Designing a minibinder against a Burkholderiaceae acyl dehydratase

The target, an acyl dehydratase or one domain of it: MGKIVSVGETFSATHSFTPESIRHFATLASDHNPLHHDADYAADSRFGGLIASGTQQMSYLASLLATHYAKTAQPLGLEFDMKLKKAVHAGDDIRVAWTVTSATWKDKLGGDIVTLDGLATNQRGEPVIAATAKILVCPRAA

The starting binder, 93 residues long: GRFYYYEASFYRPEDGDDDDGADDDGADGDERVVKMIYSPDPEDFRAAMLRIIREAQRHANTEENREALEEAKRAFRRQFPDDDVDLDDLDDQ

Backbone model:
């Protein structure tokens, strides 16, 4: 079996960060930091308003990999390096994107070891996450 | 199959920072870096953990990052208790 993932492939998605989604995600993640729950508290902070949990924006970036490759294959995340560069505020729209940088078939694993560069940007074009990932993408079982 | 998981975070200077700010203590100017490993191969997992420890060593210039380094070493020892690698001597690669 040869490579099934193409170097240079790019894919993206956009997520709106509302106060409701921020509070809901933080609650599900058991993150009780008032910066994610209490608008008055957040307004008095250095951030000046409600901000998303870092895990929310990381999760959207990581989930894009799974969603994209699950359409045709069996993806598995192996390594992620995510640099959180800027807070995401309620009202932001965040574009998450990945680009495949390498893909190598590994017989022992039955799939491609794929490396990718990732980026999350806000509606002002500012990076909020810069990332790399290594994943395993296997053909579906027969 | 078994899967191995590890997660660590530490802080690095933002792009454009240099060493002339020696009193940087990890305030708002630092980037939080999150490393996550999830691997079905124990040899690849071991190698990935050692890469994290090497990177943490390069940034062990704050108390917080030194604590992250020591936690990564303890996590390695728990995961590979019979491994005799010298975690204090990983300064190439």
């Amino acid at each position: 079996m040869g490579k099934i993932v193409s170097v240079g492939e790019t894919f993206s998605a956009t997520h709106s960060f509302t106060p409701e989604s921020i509070r809901h995600f933080a609650t599900l993640a058991s993150d009780h930091n008032p910066l994610h729950h209490d608008a008055d508290y957040a307004a008095d902070s250095r951030f000046g308003g409600l901000i998303a949990s870092g895990t929310q924006q990381m999760s959207y970036l990581a989930s894009l990999l799974a969603t994209h490759y699950a359409k045709t294959a069996q993806p598995l995340g192996l390594e992620f390096d995510m640099k959180l560069k800027k807070a995401v505020h309620a009202g932001d729209d965040i574009r998450v994107a990945w680009t495949v940088t390498s893909a190598t078939w590994k017989d022992k694993l039955g799939g491609d070891i794929v490396t990718l560069d990732g980026l999350a940007t806000n509606q002002r074009g500012e990076p909020v996450i810069a990332a790399t990932a290594k994943i395993l993408v296997c053909p579906r079982a027969a | 199959g078994r899967f191995y998981y590890y997660e660590a975070s530490f802080y690095r200077p933002e792009d454009g920072d240099d060493d002339d700010g020696a009193d940087d203590d990890g305030a708002d100017g630092d980037e939080r870096v999150v490393k996550m490993i999830y691997s079905p191969d124990p040899e690849d997992f071991r190698a990935a953990m050692l890469r994290i420890i090497r990177e943490a060593q390069r940034h062990a210039n704050t108390e917080e990052n030194r604590e992250a380094l020591e936690e990564a070493k303890r996590a390695f020892r728990r995961q590979f208790p019979d491994d005799d690698v010298d975690l204090d001597d990983l300064d190439d690669q």

The site centers on a target strand, L76 to L84, that mixes hydrophobic and charged side chains. Around it lie helix residues such as H36 and M58, and loops carrying R46, F47, K85, K86 and A87. All structures and outcomes here come from computer prediction, not from an assay. Each variant is built on the best design so far, the incumbent, and compared with it.

1. The first mutation is D to Q at position 28, in a binder loop. The starting binder cannot be placed reliably on the target, so its contacts are unknown. Predicted binding is unchanged, and the placement stays uncertain.

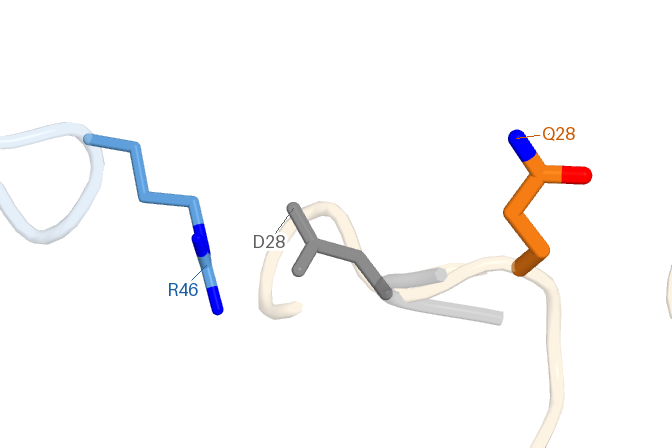
D to Q at position 28, with the old side chain gray, the new one orange and target R46 blue. The close-ups each come from a single predicted structure, whose polar contacts are dashed; the text counts only contacts that most of the models share.

2. Next comes M to S at position 36, in the binder's second strand, again with no known contacts. Predicted binding is reduced. Losing a large hydrophobic side chain may be the cause, though there is no reliable complex to inspect.

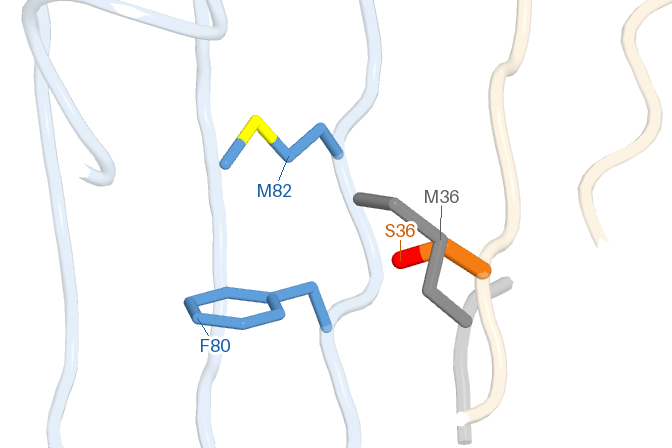
M to S at position 36, with target F80 and M82.

3. Two strand mutations come together, R to K at position 12 and Y to H at position 38. They leave predicted binding about the same. K12 sits near the like charge of target K83, while H38 hydrogen-bonds to the target backbone at G77 and L78. The starting design remains the incumbent.

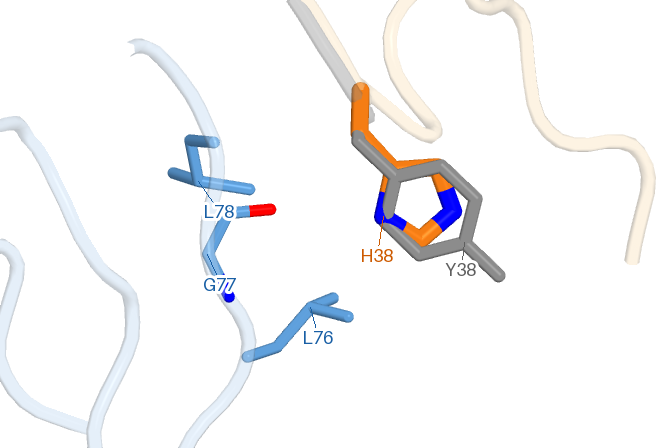
Y to H at position 38, with target L76, G77 and L78.

4. This variant makes R to Y at position 12, in the first strand. Predicted binding is improved, and Y12 is carried forward. The binder now has a defined placement, yet Y12 makes no consistent target contact. Removing a positive charge near target K83 may help, or the effect may run through the binder's fold.

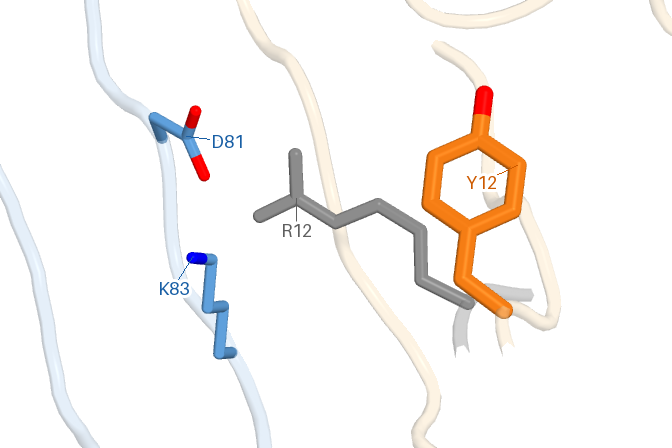
R to Y at position 12, with target D81 and K83.

5. E to G at position 31 is paired with D to P at position 44. Strand residue E31 rests against target K83 and forms a salt bridge with target K85; helix residue D44 forms one with target K134. Predicted binding holds level. The binder shifts and both bridges go, but G31 gains a backbone hydrogen bond with target L84, perhaps compensating.

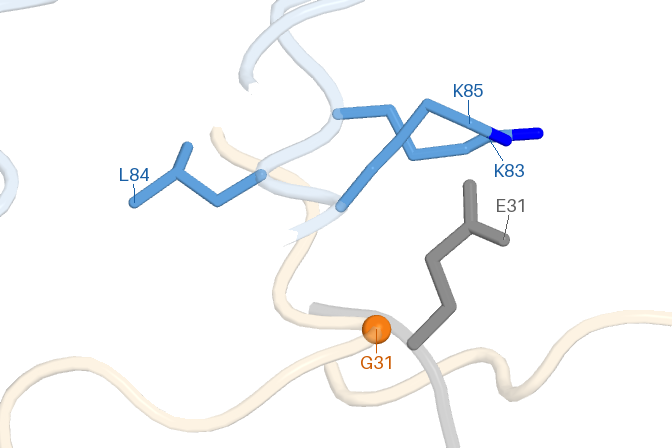
E to G at position 31, with target K83, L84 and K85.

6. K to R at position 35 alters a strand residue that lies against target D81 in a salt bridge. Predicted binding is reduced. Arginine keeps both interactions, so the contacts do not explain the loss.

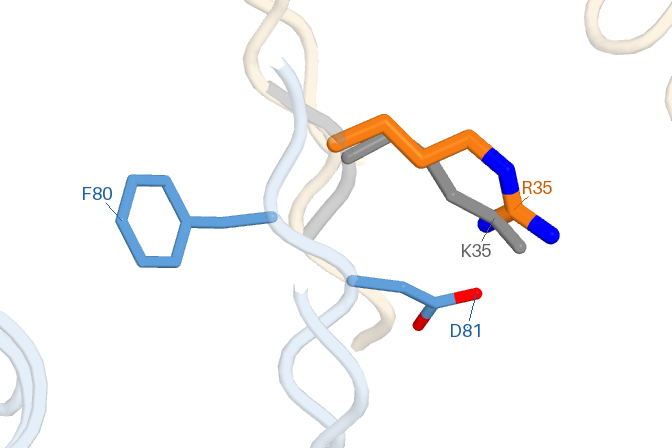
K to R at position 35, with target F80 and D81.

7. G to D at position 26 joins K to H at position 35. Loop residue G26 grazes target R46, and K35 pairs with target D81. The result is reduced predicted binding. The binder shifts, D26 brushes target K85, and H35 offers target D81 a hydrogen bond in place of the salt bridge. Either mutation could be responsible.

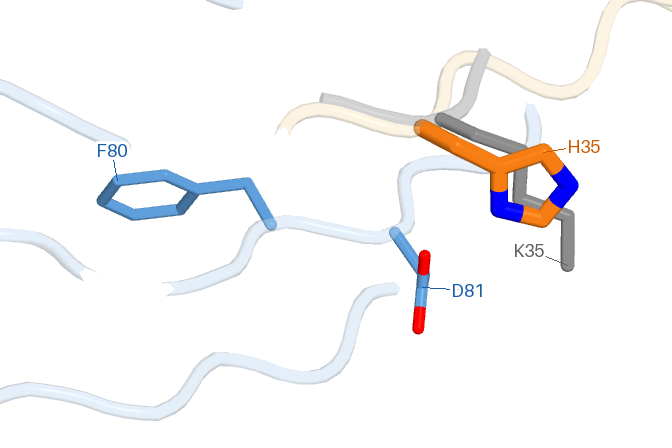
K to H at position 35, with target F80 and D81.

8. Here D to Y at position 17 accompanies R to F at position 51. Loop residue D17 has no regular partner, while helix residue R51 forms a salt bridge with target E79, near target K134. Predicted binding is reduced. Neither new ring engages the target and the binder shifts, so the lost bridge cannot be singled out.

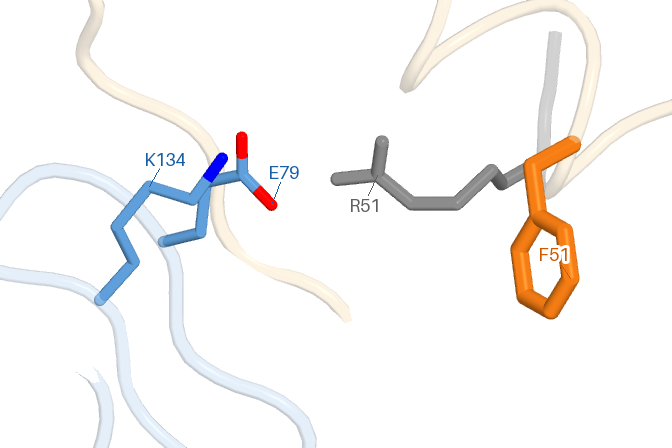
R to F at position 51, with target E79 and K134.

9. P to F at position 40 comes with I to V at position 52. Loop residue P40 just reaches target L78; helix residue I52 makes no lasting target contact. Predicted binding is unchanged. F40 settles against target L76 as binder F3 and Y38 lose that packing, and Y38 moves onto target L78 and F80. Gains and losses may cancel.

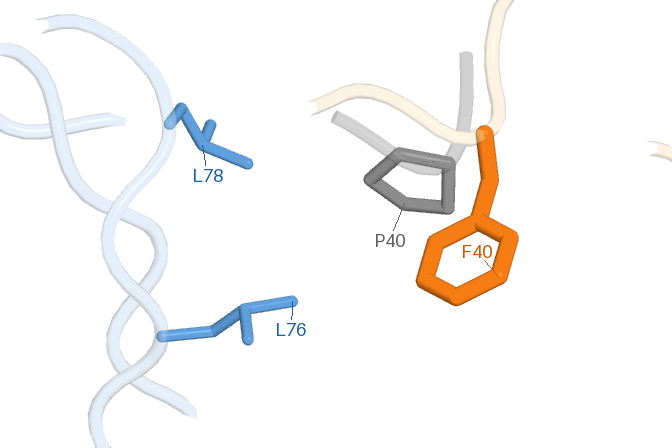
P to F at position 40, with target L76 and L78.

10. The binder's long loop takes G to A at position 21 and D to E at position 24. G21 has no steady partner, and D24 skims target F47. Predicted binding is improved, and both are kept. A21 lightly touches target R46, F47 and A87, while E24 hydrogen-bonds to target H36 despite the nearby negative charge of target D31. Glutamate's extra reach plausibly helps, though alanine may contribute too.

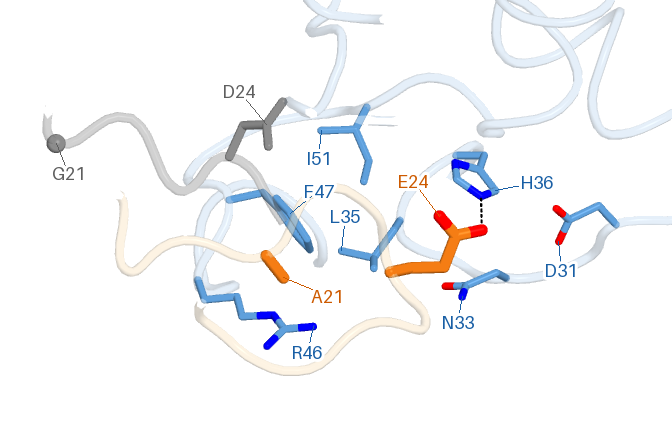
D to E at position 24 and G to A at position 21, with the old binder overlaid on the new placement and target residues including D31, H36, R46 and F47.

11. E to N at position 14 changes a loop residue in slight contact with target K85. With predicted binding improved, this becomes the incumbent. N14 hydrogen-bonds to that lysine's backbone, binder D15 gains a salt bridge to it, and the backbone of binder D23 bonds to target R46. The shorter, neutral amide may help seat the loop.

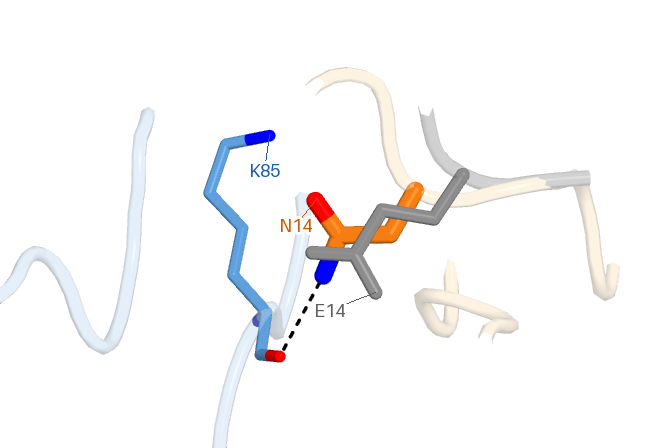
E to N at position 14, with target K85.

12. A to E at position 21 is combined with M to Q at position 36. A21 leans on target F47; M36 both packs and pairs backbones with target F80. Predicted binding is greatly reduced. E21 gains a salt bridge with target R46 and Q36 retains the strand contacts, but several links to target K85 and K86 disappear. As with serine earlier, a polar residue may suit position 36 poorly, though its effect is not isolated here.

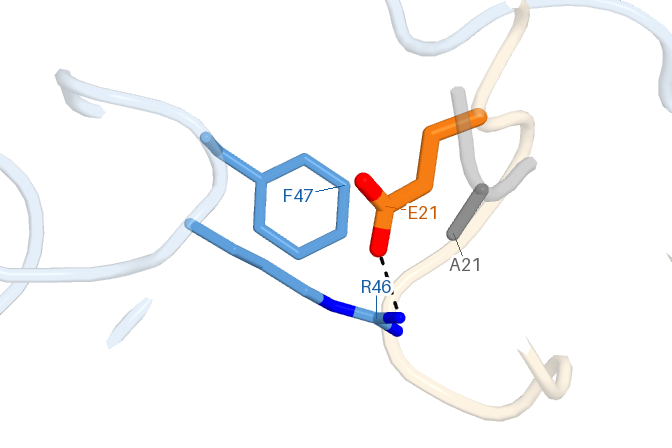
A to E at position 21, with target R46 and F47.

13. The next pair is A to G at position 22 and G to A at position 26. A22 lies against target L84 and K85, and the G26 backbone hydrogen-bonds to target R46. Predicted binding is improved, so both carry forward. A26 keeps that bond, G22 makes only glancing contacts, and binder A21 now pairs backbones with target A87. Some other contacts go, but glycine's flexibility may give the loop a better overall fit.

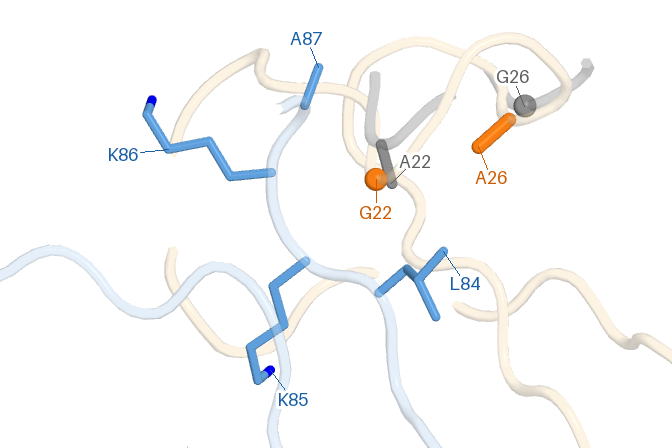
A to G at position 22 and G to A at position 26, with target L84 through A87.

14. F to Y at position 3 is tried with R to V at position 51. Loop residue F3 rests on target L76, and R51 bridges to target E79. Predicted binding stays about the same. Y3 keeps its contact, V51 has none, and binder R32 gains packing against target L84. The salt bridge appears dispensable in this combination.

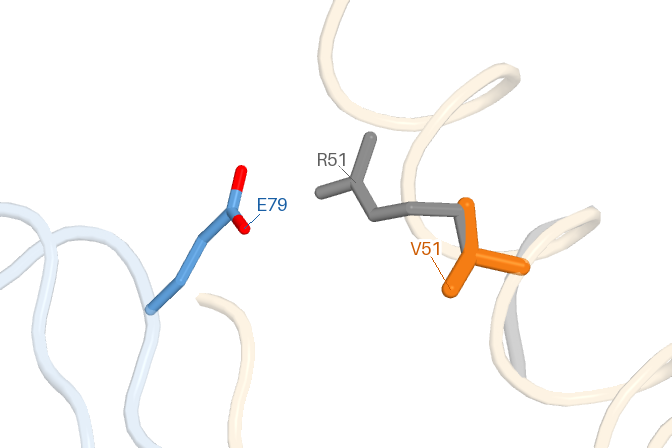
R to V at position 51, with target E79.

15. V to I at position 33 enlarges a strand residue lying against target K83. Predicted binding is reduced. Isoleucine keeps that contact, but binder N14 and A21 each lose a hydrogen bond, to target K85 and A87 respectively. The added bulk may disturb the loop, despite a regained salt bridge to target K86.

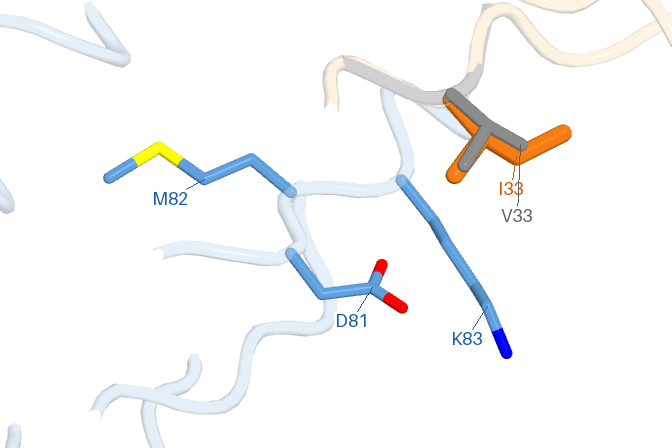
V to I at position 33, with target D81, M82 and K83.

16. P to L at position 40 replaces the proline that grazes target L78. Predicted binding is unchanged. Leucine only brushes target L76, suggesting a tolerant position at the rim.

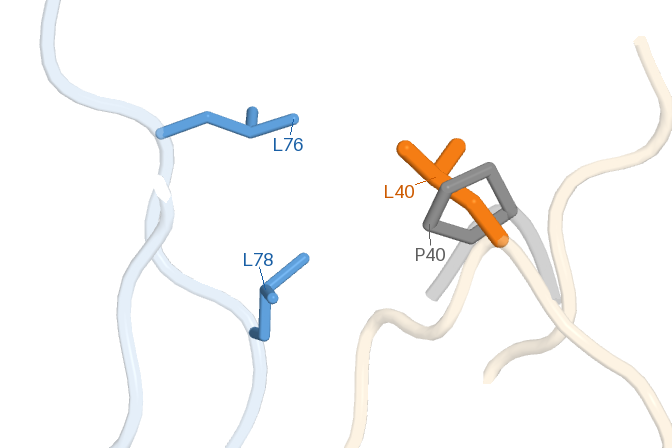
P to L at position 40, with target L76 and L78.

17. E to F at position 24 goes with Y to R at position 38. E24 hydrogen-bonds to target H36, R46 and G54; Y38 pairs backbones with target L78. Predicted binding is sharply reduced. R38 keeps the pairing, but F24 trades its hydrogen bonds for packing against target L35, and loop links to target K85 and K86 break. Losing this polar network is a likely cause, although R38 may share the blame.

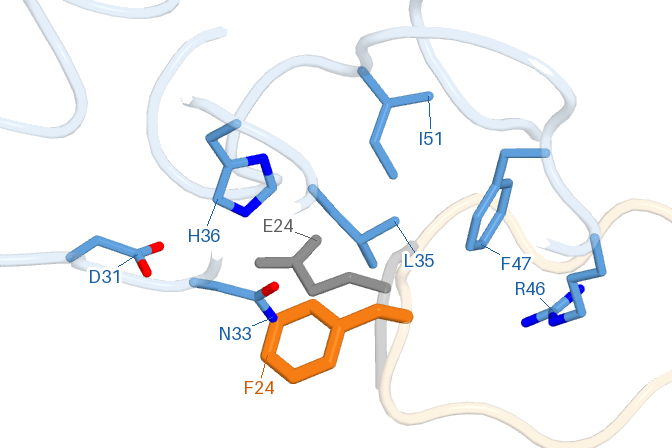
E to F at position 24, with target residues including L35, H36 and R46.

18. D to V at position 23 is made alongside V to I at position 34. D23 touches target L84; V34 packs against target M58 and pairs backbones with target M82. Predicted binding is reduced. Both new residues add contacts, but binder E24 loses its packing against target H36 and its bond to target R46. The extra hydrophobic bulk may displace the loop.

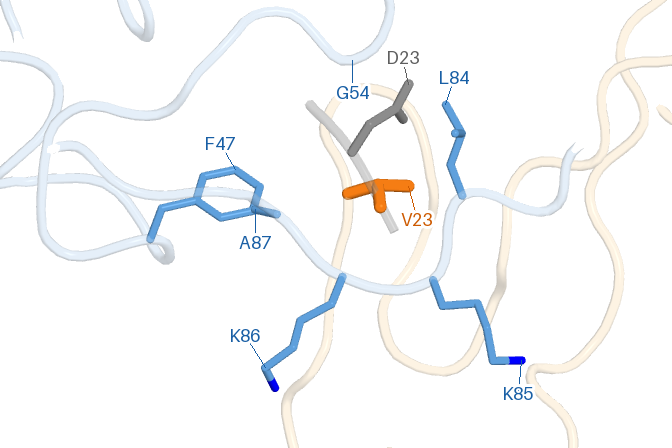
D to V at position 23, with target F47, G54 and L84 through A87.

The best design overall is variant 13: GRFYYYEASFYYPNDGDDDDAGDEDAADGDERVVKMIYSPDPEDFRAAMLRIIREAQRHANTEENREALEEAKRAFRRQFPDDDVDLDDLDDQ

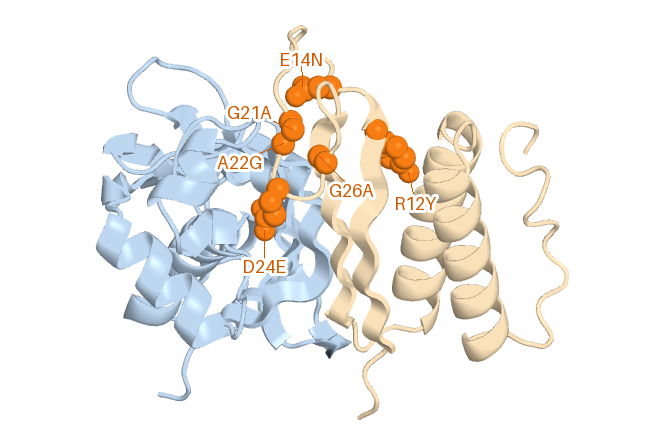
The final complex, with the target pale blue, the binder pale orange and side chains that differ from the start as orange spheres.

This design carries Y12, N14, A21, G22, E24 and A26. Its predicted binding is greatly improved over the start, and its interface is modelled with confidence.

The predictions favor a binder strand paired with the target's own: binder R32, V34, M36 and Y38 make backbone hydrogen bonds with target L84, M82, F80 and L78. Along that strand, they prefer compact valine at 33, lysine at 35 opposite target D81, and hydrophobic methionine at 36 against target F80.

They also favor a closely fitted loop. That means small residues at binder positions 21, 22 and 26, asparagine at 14 for target K85, and glutamate at 24 to reach target H36 and the G54 backbone. Acidic binder residues D15, D20 and D28 complement target K85, K86 and R46. Away from direct contact, tyrosine at 12 is preferred to a positive side chain, while position 40 tolerates larger hydrophobic residues without gain.

The predictions argue against polar residues at 36 and even conservative swaps at 33 and 35. On the less certain evidence of paired mutations, they also disfavor hydrophobic replacements for the loop's acids at 23 and 24.